# Reshaping a minibinder against peptidoglycan-associated lipoprotein

The target is peptidoglycan-associated lipoprotein from *Pasteurella multocida*: CGSSKKDESAGQMFGGYSVQDLQQRYNTVYFGFDKYNIEGEYVQILDAHAAFLNATPATKVVVEGNTDERGTPEYNIALGQRRADAVKHYLSAKGVQAGQVSTVSYGEEKPAVLGHDEAAYSKNRRAVLAY

The starting design is a 94-residue minibinder: MTVDEFMFYLVNRSFRRKGKEIRNAIIEGYEKGISQEDVLDKIYEELAEEYREEIEEIMKELGVSEEEIRDAFKEKFEPLADYLIRKYKERLAQ

Here is the predicted structure of the unmutated complex.
């Protein structure tokens, strides 16, 4: 038996990132206070994720929206949802099929860093691409 | 303090105090076909009466008009209003 030439994309690079790096390291978009716009420094990793998803139509991702603790839980669930939706819409604009991307908001309930200062808050204002 | 920070606190404080009334106003406006912008304008007018002194103080401190404050309020409240309507529609779909 010869070697497989299947298009598995596991060894392929997307936007200069390996699949493992995209899935494990370069999978988070951060946001400003009370913002849900995607800042330009995240365009490169999101383009890479889009290329990966387009090359692998069976692959699905969940975009998890998060906030820091400031605000009511209800306000924050809505803000987290808007952050997750912003990422999904970006991926859709790059050709990713709607069925490959779902969204969820955790609001303030799943902090990456505990604390009551900007150092903690900035790490919690995020959307995570979870494969 | 910036306008964004002020409005973040105002929106969240008003929701803590009158969240049920605000949710009902948003859903009722949706059911009656009233634009979301018009519903939010109405909510702003009611809350501005309650927080008149604070709004006037921030306007003076930052040199901004009440129109700028109203627009910032609507912008900050829009994601919550949209989320509430989205969840209402999901419930109707059973």

The site has two parts. Target loops carrying F33, D34, R70, G71 and T72 lie beside a helical stretch that presents E74, Y75, I77, A78, Q81, R82 and D85. The binder's helix 1 meets the loops and target E74 and Y75, while its helix 3 mostly follows the helical stretch.

All structures and outcomes here are computed, not measured, with each effect judged by comparing predicted interfaces. Each round makes its swaps in the incumbent, the best design so far.

## Round 1: R23Y+E78Y

Binder R23 and E78 form salt bridges with target E74 and R82, respectively. The R23Y+E78Y variant's predicted grip is far looser than before, so the starting design stays.

The variant cannot be placed on the target with confidence, leaving its contacts unknown. Removing two charge pairs at once is a plausible cause.

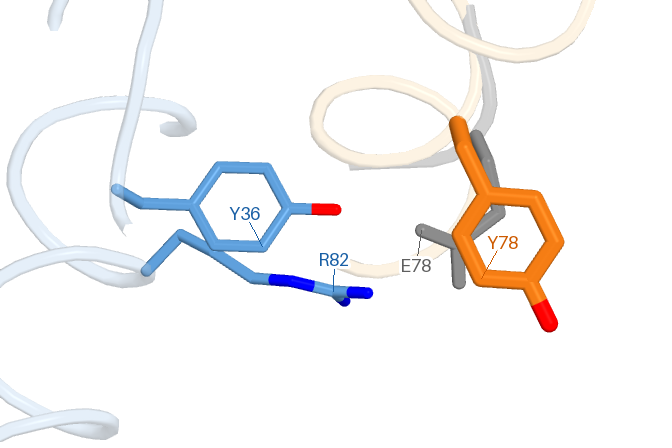
E78Y is shown near target Y36 and R82, with the old side chain gray, the new one orange and target residues blue. These views use one predicted model apiece and draw its polar contacts as dashes; the description keeps to bonds found in a majority of the models.

## Round 2: V11L+F15Y

On helix 1, binder V11 rests against target Y75, and binder F15 against target E74. V11L+F15Y leaves the design a stronger predicted binder, and it becomes the incumbent.

Both residues keep their partners, and Y15 adds a hydrogen bond to target E74. Binder P79 also gains contact with target Y36, and binder L80 with target Y75. The new hydroxyl suits a carboxylate and leucine may fill space better, but their contributions cannot be separated.

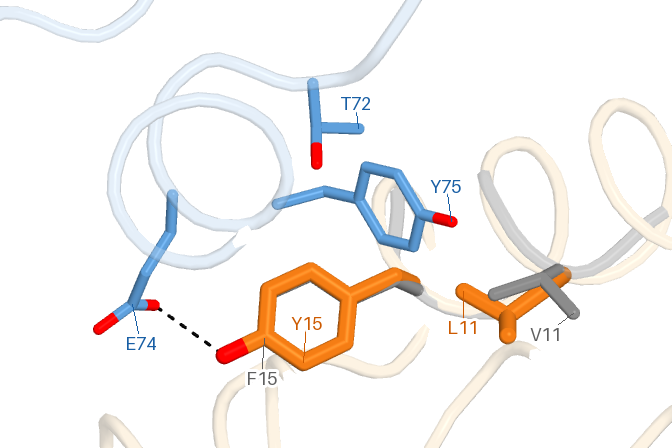
F15Y and V11L appear with target T72, E74 and Y75.

## Round 3: F8W+P79I

Binder F8 nestles among target F33, D34, R70, G71 and Y75, while binder P79, on helix 3, touches target Y36 and R82. Introduced together, F8W+P79I give improved computed affinity, and both are carried forward.

W8 keeps the same neighbours, and I79 lies against target Y36, Y75, A78 and L79. Isoleucine plausibly suits this hydrophobic patch, and a helix, better than proline does, though the larger ring may also contribute.

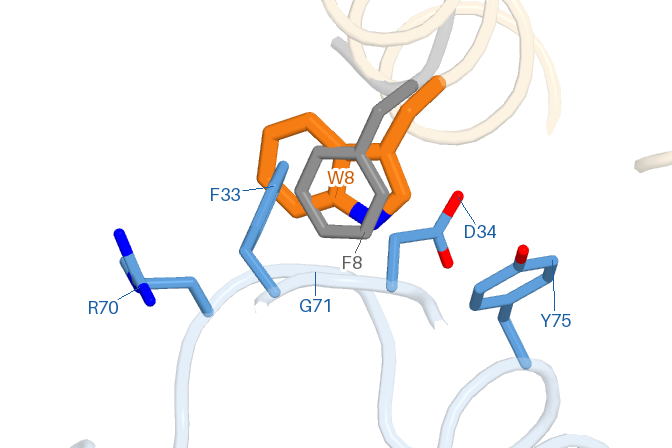
F8W is shown among target F33, D34, R70, G71 and Y75.

## Round 4: W8F+N12Q

Binder W8 sits against the target loops, and binder N12 touches target G71, T72 and Y75, hydrogen bonding to T72 and its backbone. W8F+N12Q has essentially no net effect on predicted binding, and the incumbent stays.

F8 covers the same residues as tryptophan, and Q12 preserves the hydrogen bonds. Keeping an aromatic ring and an amide seems to preserve what matters.

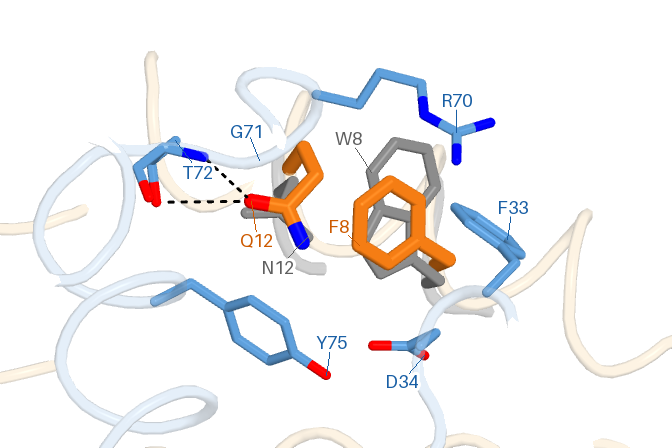
W8F and N12Q appear with target F33, D34, R70, G71, T72 and Y75.

## Round 5: L11F+K76R

Binder L11 leans on target Y75, and binder K76 pairs with target D34. With L11F+K76R, the modelled grip is looser, and the pair is dropped.

R76 keeps the salt bridge, and both new residues touch target Y75. Binder N12 loses that tyrosine, while binder L80 and L84 lose target E74. Added bulk around the tyrosine may push these neighbours away.

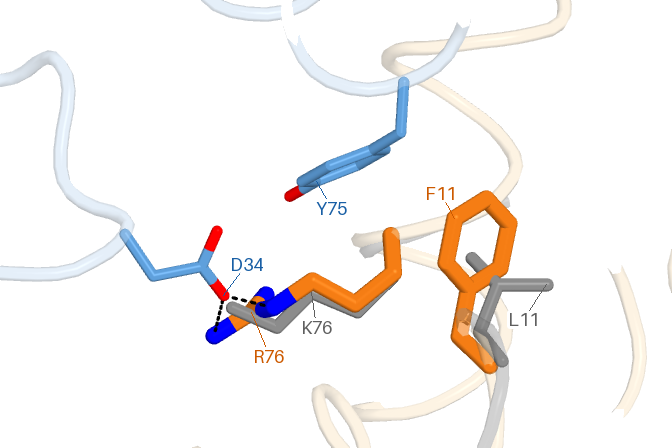
K76R and L11F are drawn beside target D34 and Y75.

## Round 6: W8S+K76R

Binder W8 spans the target loops and Y75, while binder K76 holds target D34. W8S+K76R is predicted to leave a much weaker binder and is not kept.

S8 touches target F33 and hydrogen bonds to target D34 but reaches no further. R76 keeps its bridge and adds target Y75, while binder N12 loses its hydrogen bonds to target T72. Without the ring, this part of the interface probably loosens.

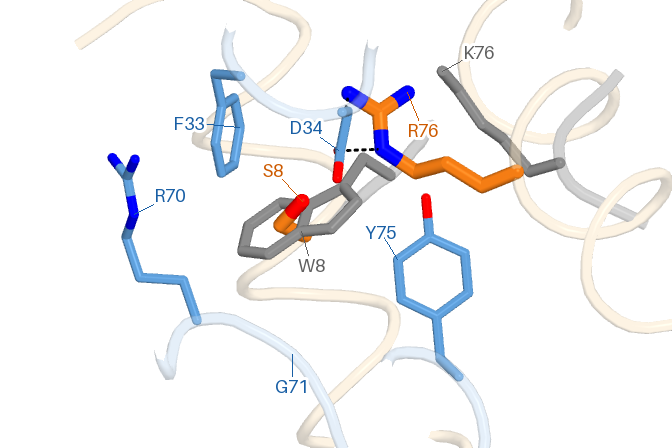
W8S and K76R appear with target F33, D34, R70, G71 and Y75.

## Round 7: N12Y+I79E

Binder N12 hydrogen bonds to target T72, and binder I79 covers target Y36, Y75, A78 and L79. Once N12Y+I79E is introduced, expected affinity is severely compromised, and the incumbent stands.

No reliable binding arrangement emerges. Tyrosine may be too large for the amide's place, and glutamate would bring a charge onto a hydrophobic patch.

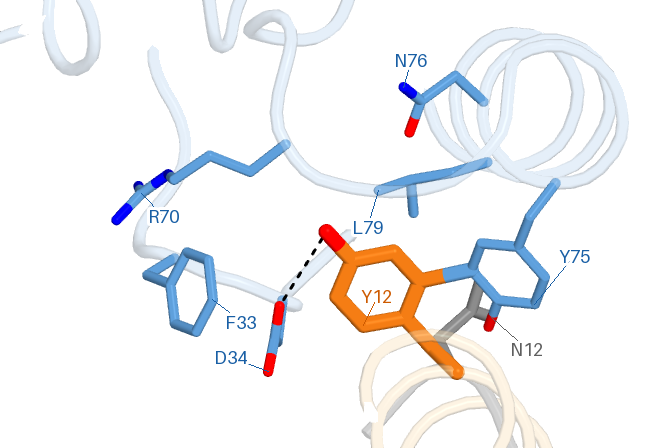
N12Y is shown with target F33, D34, R70, Y75, N76 and L79, the old binder laid onto the new pose.

## Round 8: E5W+W8L

Binder E5 touches target F33, which is also among binder W8's partners. What follows from E5W+W8L is a large predicted impairment, so neither is kept.

W5 reaches target F33 and R70, but L8 retains only target F33 and Y75. Binder N12 and R16 each lose a hydrogen bond to the target loop. A ring at position 5 apparently cannot stand in for one at position 8.

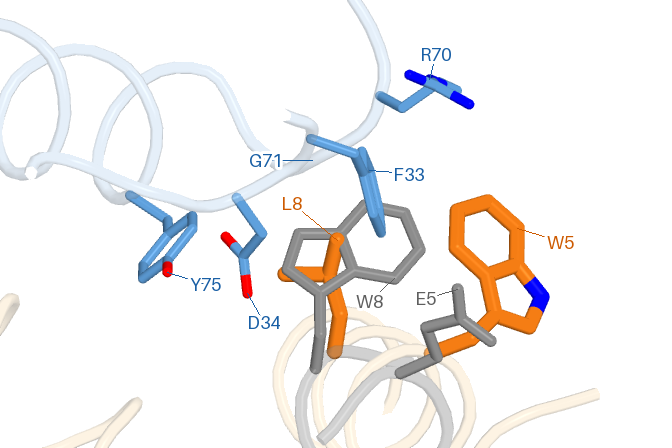
W8L and E5W are drawn with target F33, D34, R70, G71 and Y75.

## Round 9: W8L+Y83W

Binder W8 faces the loops, whereas binder Y83 lies on target I77, A78 and Q81. The W8L+Y83W variant's computed grip is far looser, and it is set aside.

W83 keeps the tyrosine's partners. L8 again reaches only target F33 and Y75, and binder N12 again loses contacts. The repetition casts suspicion on leucine, without clearing W83.

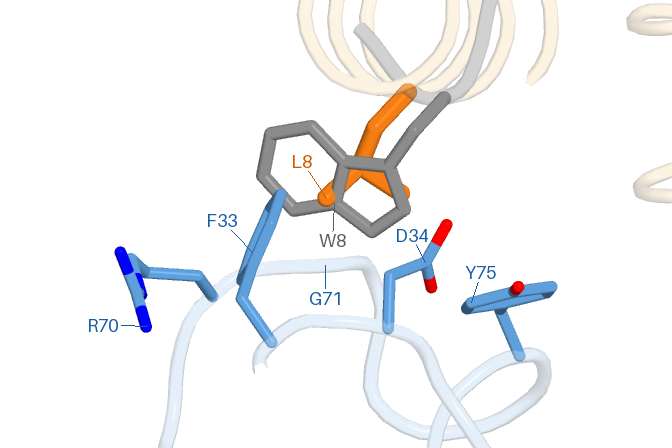
W8L appears among target F33, D34, R70, G71 and Y75.

## Round 10: D82Q+Y83F

Binder D82 forms a salt bridge with target R82, next to where binder Y83 meets the target helix. D82Q+Y83F leaves a far weaker binder in the prediction, and the incumbent remains.

Q82 only grazes target R82, while F83 still covers target I77, A78 and Q81. The lost charge pair is the most visible explanation, although the missing hydroxyl could matter too.

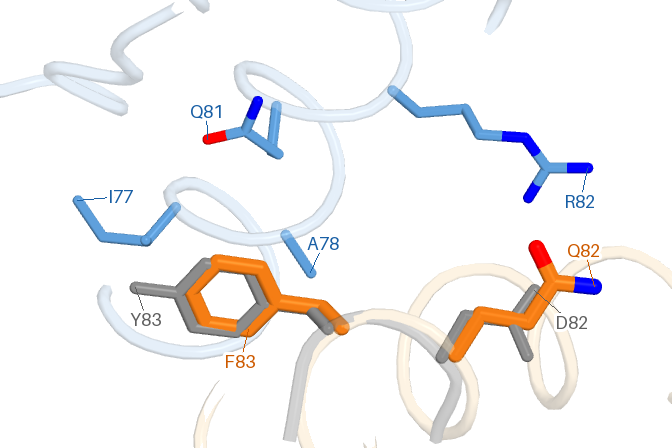
Y83F and D82Q are shown with target I77, A78, Q81 and R82.

## Round 11: R23A+L80Y

Binder R23 and L80 both meet target E74, through a salt bridge and packing respectively. R23A+L80Y gives a badly compromised predicted affinity and is discarded.

The modelled complex is too uncertain to read contacts from. Alanine cannot make the bridge, and tyrosine may not fit in leucine's space.

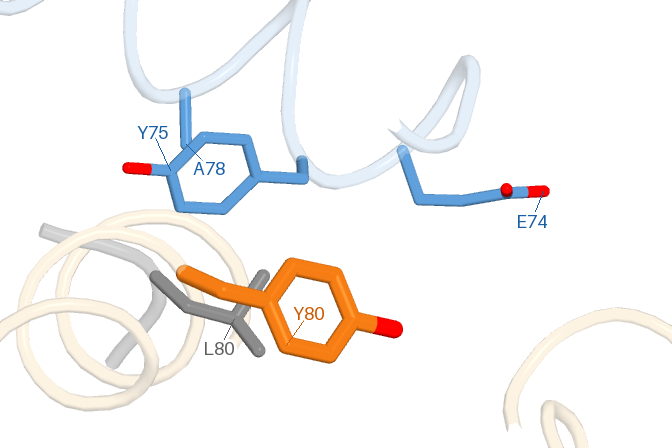
L80Y is drawn beside target E74, Y75 and A78.

## Round 12: L11S+R16N

Binder L11 contacts target Y75, while binder R16 lies on target T72 and hydrogen bonds to the backbone of target G71. The change to L11S+R16N sharply impairs modelled binding and is not carried forward.

S11 has no lasting contact, N16 merely brushes target T72, and binder W8 loses target Y75. Both replacements are probably too short to do their predecessors' work.

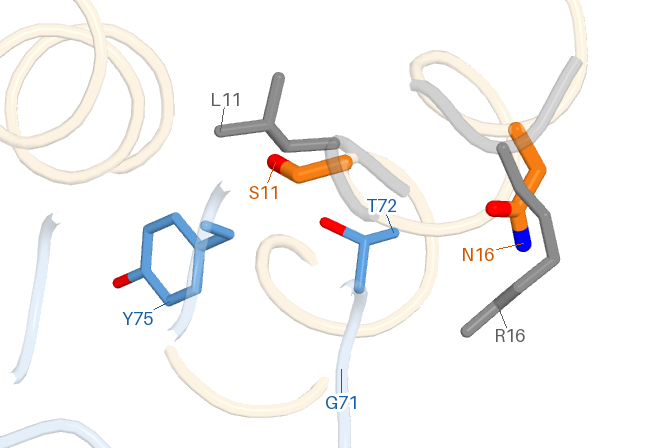
R16N and L11S appear with target G71, T72 and Y75.

## Round 13: L11W+E75M

Binder L11 sits on target Y75, whereas binder E75 hardly reaches target Y36. The predicted grip of L11W+E75M is much looser, so the incumbent holds.

W11 keeps target Y75 and adds a hydrogen bond to target T72, while M75 finds no steady partner. Binder E5, W8 and N12 each lose a loop contact, suggesting that the large ring gains its bond at its neighbours' expense.

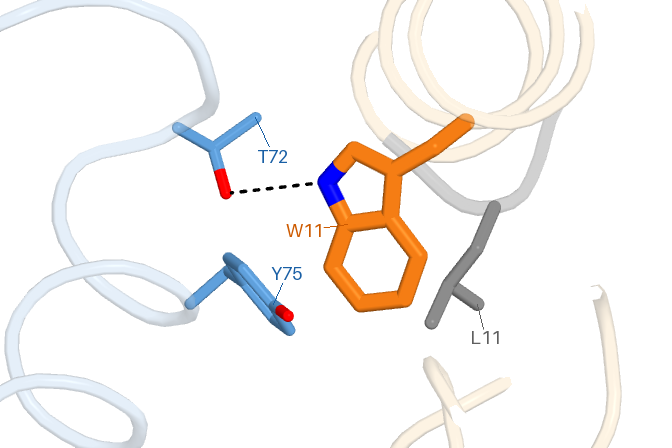
L11W is shown beside target T72 and Y75.

## Round 14: D82W+L84K

Binder D82 pairs with target R82, and binder L84 touches target E74. D82W+L84K is expected to leave a far weaker binder and is dropped.

W82 spreads over target Q81, R82 and D85, and K84 bridges to target E74. However, the original charge pair is gone, and binder W8 loses target F33 and D34. The new contacts may shift the binder away from that loop.

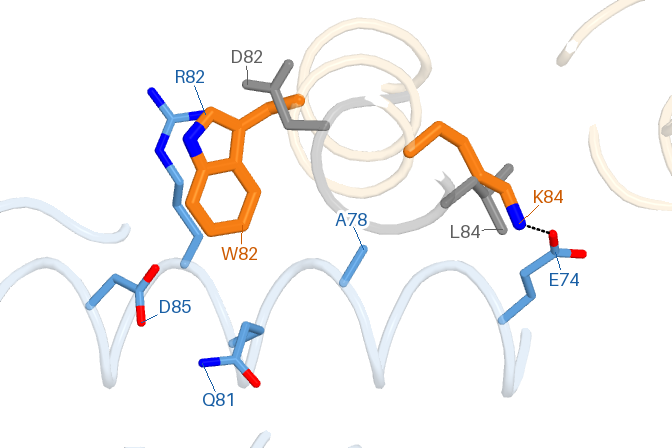
D82W and L84K appear with target E74, A78, Q81, R82 and D85.

## Round 15: E5Y+R23H

Binder E5 rests on target F33, and binder R23 bridges to target E74. Introducing E5Y+R23H slightly compromises computed affinity, leaving the incumbent in place.

Y5 still touches target F33, but H23 makes no stable contact, and binder Y15 loses its hydrogen bond to target E74. A poorer hold on that glutamate may explain the small decline.

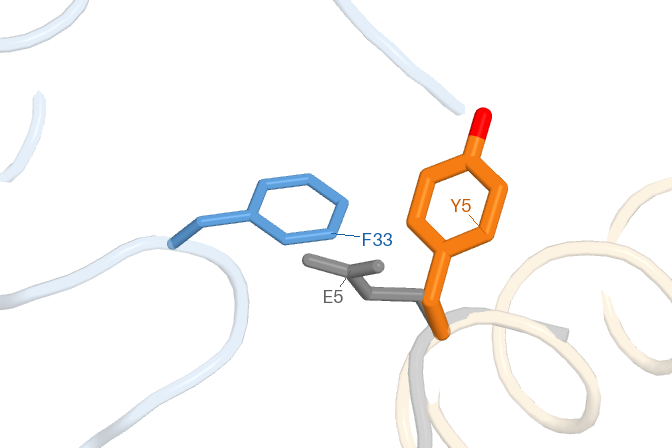
E5Y is drawn next to target F33.

## Round 16: E5T+W8F

Binder E5 and W8 share target F33, with the tryptophan extending to target D34, R70, G71 and Y75. E5T+W8F brings no appreciable change in predicted binding, and the incumbent is retained.

T5 scarcely meets target F33, while F8 keeps all the tryptophan's partners. As in round 4, phenylalanine appears sufficient, and the contact at position 5 seems to matter little.

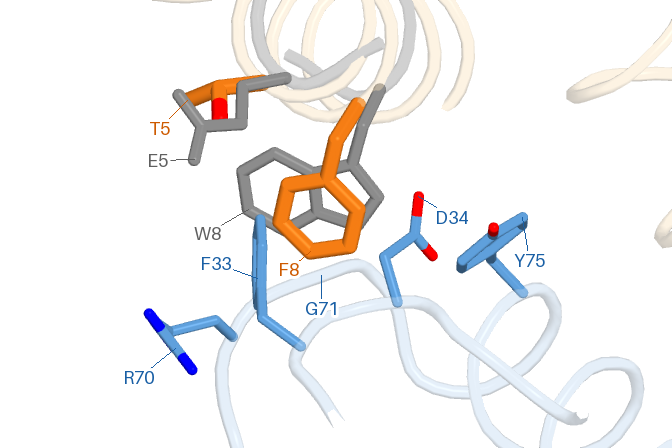
W8F and E5T are shown with target F33, D34, R70, G71 and Y75.

## Round 17: Y15H+Y83L

Binder Y15 hydrogen bonds to target E74, and binder Y83 covers target I77, A78 and Q81. The Y15H+Y83L variant's expected grip is far looser, and it is not adopted.

The prediction settles on no trustworthy placement, so contacts cannot explain the result. Shortening a tyrosine on each contacting helix may remove too much support.

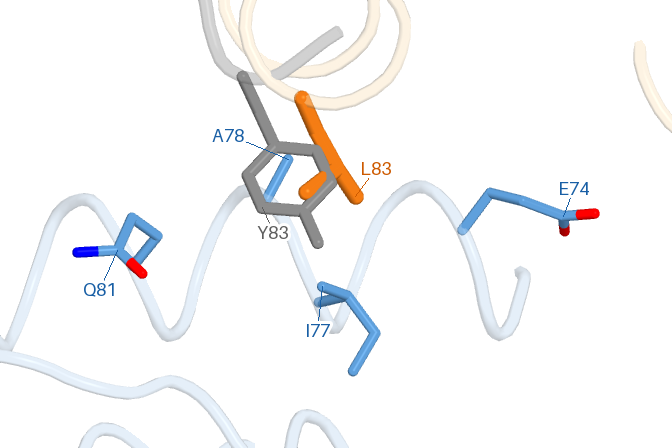
Y83L appears with target E74, I77, A78 and Q81.

## Round 18: D41E+K76R

Binder D41, on helix 2, has no steady contact with the target, while binder K76 pairs with target D34. D41E+K76R leaves a slightly stronger predicted binder, which becomes the incumbent.

E41 also lacks a steady partner, and R76 keeps the salt bridge while adding contact with target Y75. Arginine's flat, charged end can serve both an acid and a ring, a plausible source of the gain, though an indirect effect of D41E is possible. This also suggests that the losses in rounds 5 and 6 owe more to the swaps accompanying K76R.

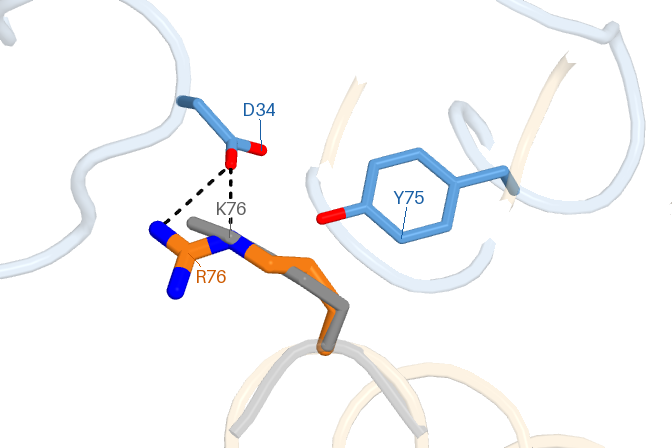
K76R is drawn with target D34 and Y75.

## The resulting design

The best design carries F8W+V11L+F15Y+D41E+K76R+P79I: MTVDEFMWYLLNRSYRRKGKEIRNAIIEGYEKGISQEDVLEKIYEELAEEYREEIEEIMKELGVSEEEIRDAFKERFEILADYLIRKYKERLAQ

It is predicted to bind far better than the starting design, and its interface is modelled with confidence.

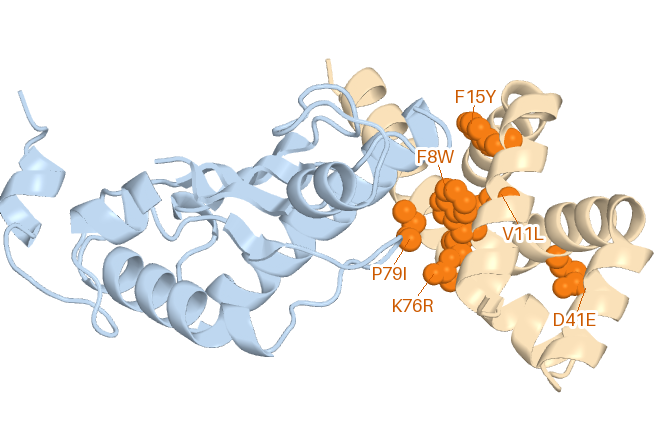
The whole final complex shows the target in pale blue and the binder in pale orange, with side chains that differ from the start as orange spheres.

## What this target wants from a binder

Because the swaps come in pairs, preferences at single positions are inferences. On binder helix 1, the predictions favor an aromatic ring at position 8, tryptophan or phenylalanine, spanning the target loops and Y75. They favor a medium aliphatic side chain such as leucine at 11, an amide at 12 for target T72, and arginine at 16 for the backbone of target G71. Target E74 is well served by binder Y15 and R23.

On binder helix 3, they favor a positive residue at 76 for target D34, perhaps best arginine, and isoleucine at 79 for the hydrophobic patch. An acid at 82 complements target R82, and tyrosine at 83 covers target I77, A78 and Q81.

The predictions disfavor designs with serine or leucine at binder position 8, rings or serine at 11, tyrosine at 12 or 80, or an acid at 79, as well as those that give up the salt bridges to target E74 and R82. A bulky residue's new contacts are a poor guide when its neighbours lose their hold on the target loops.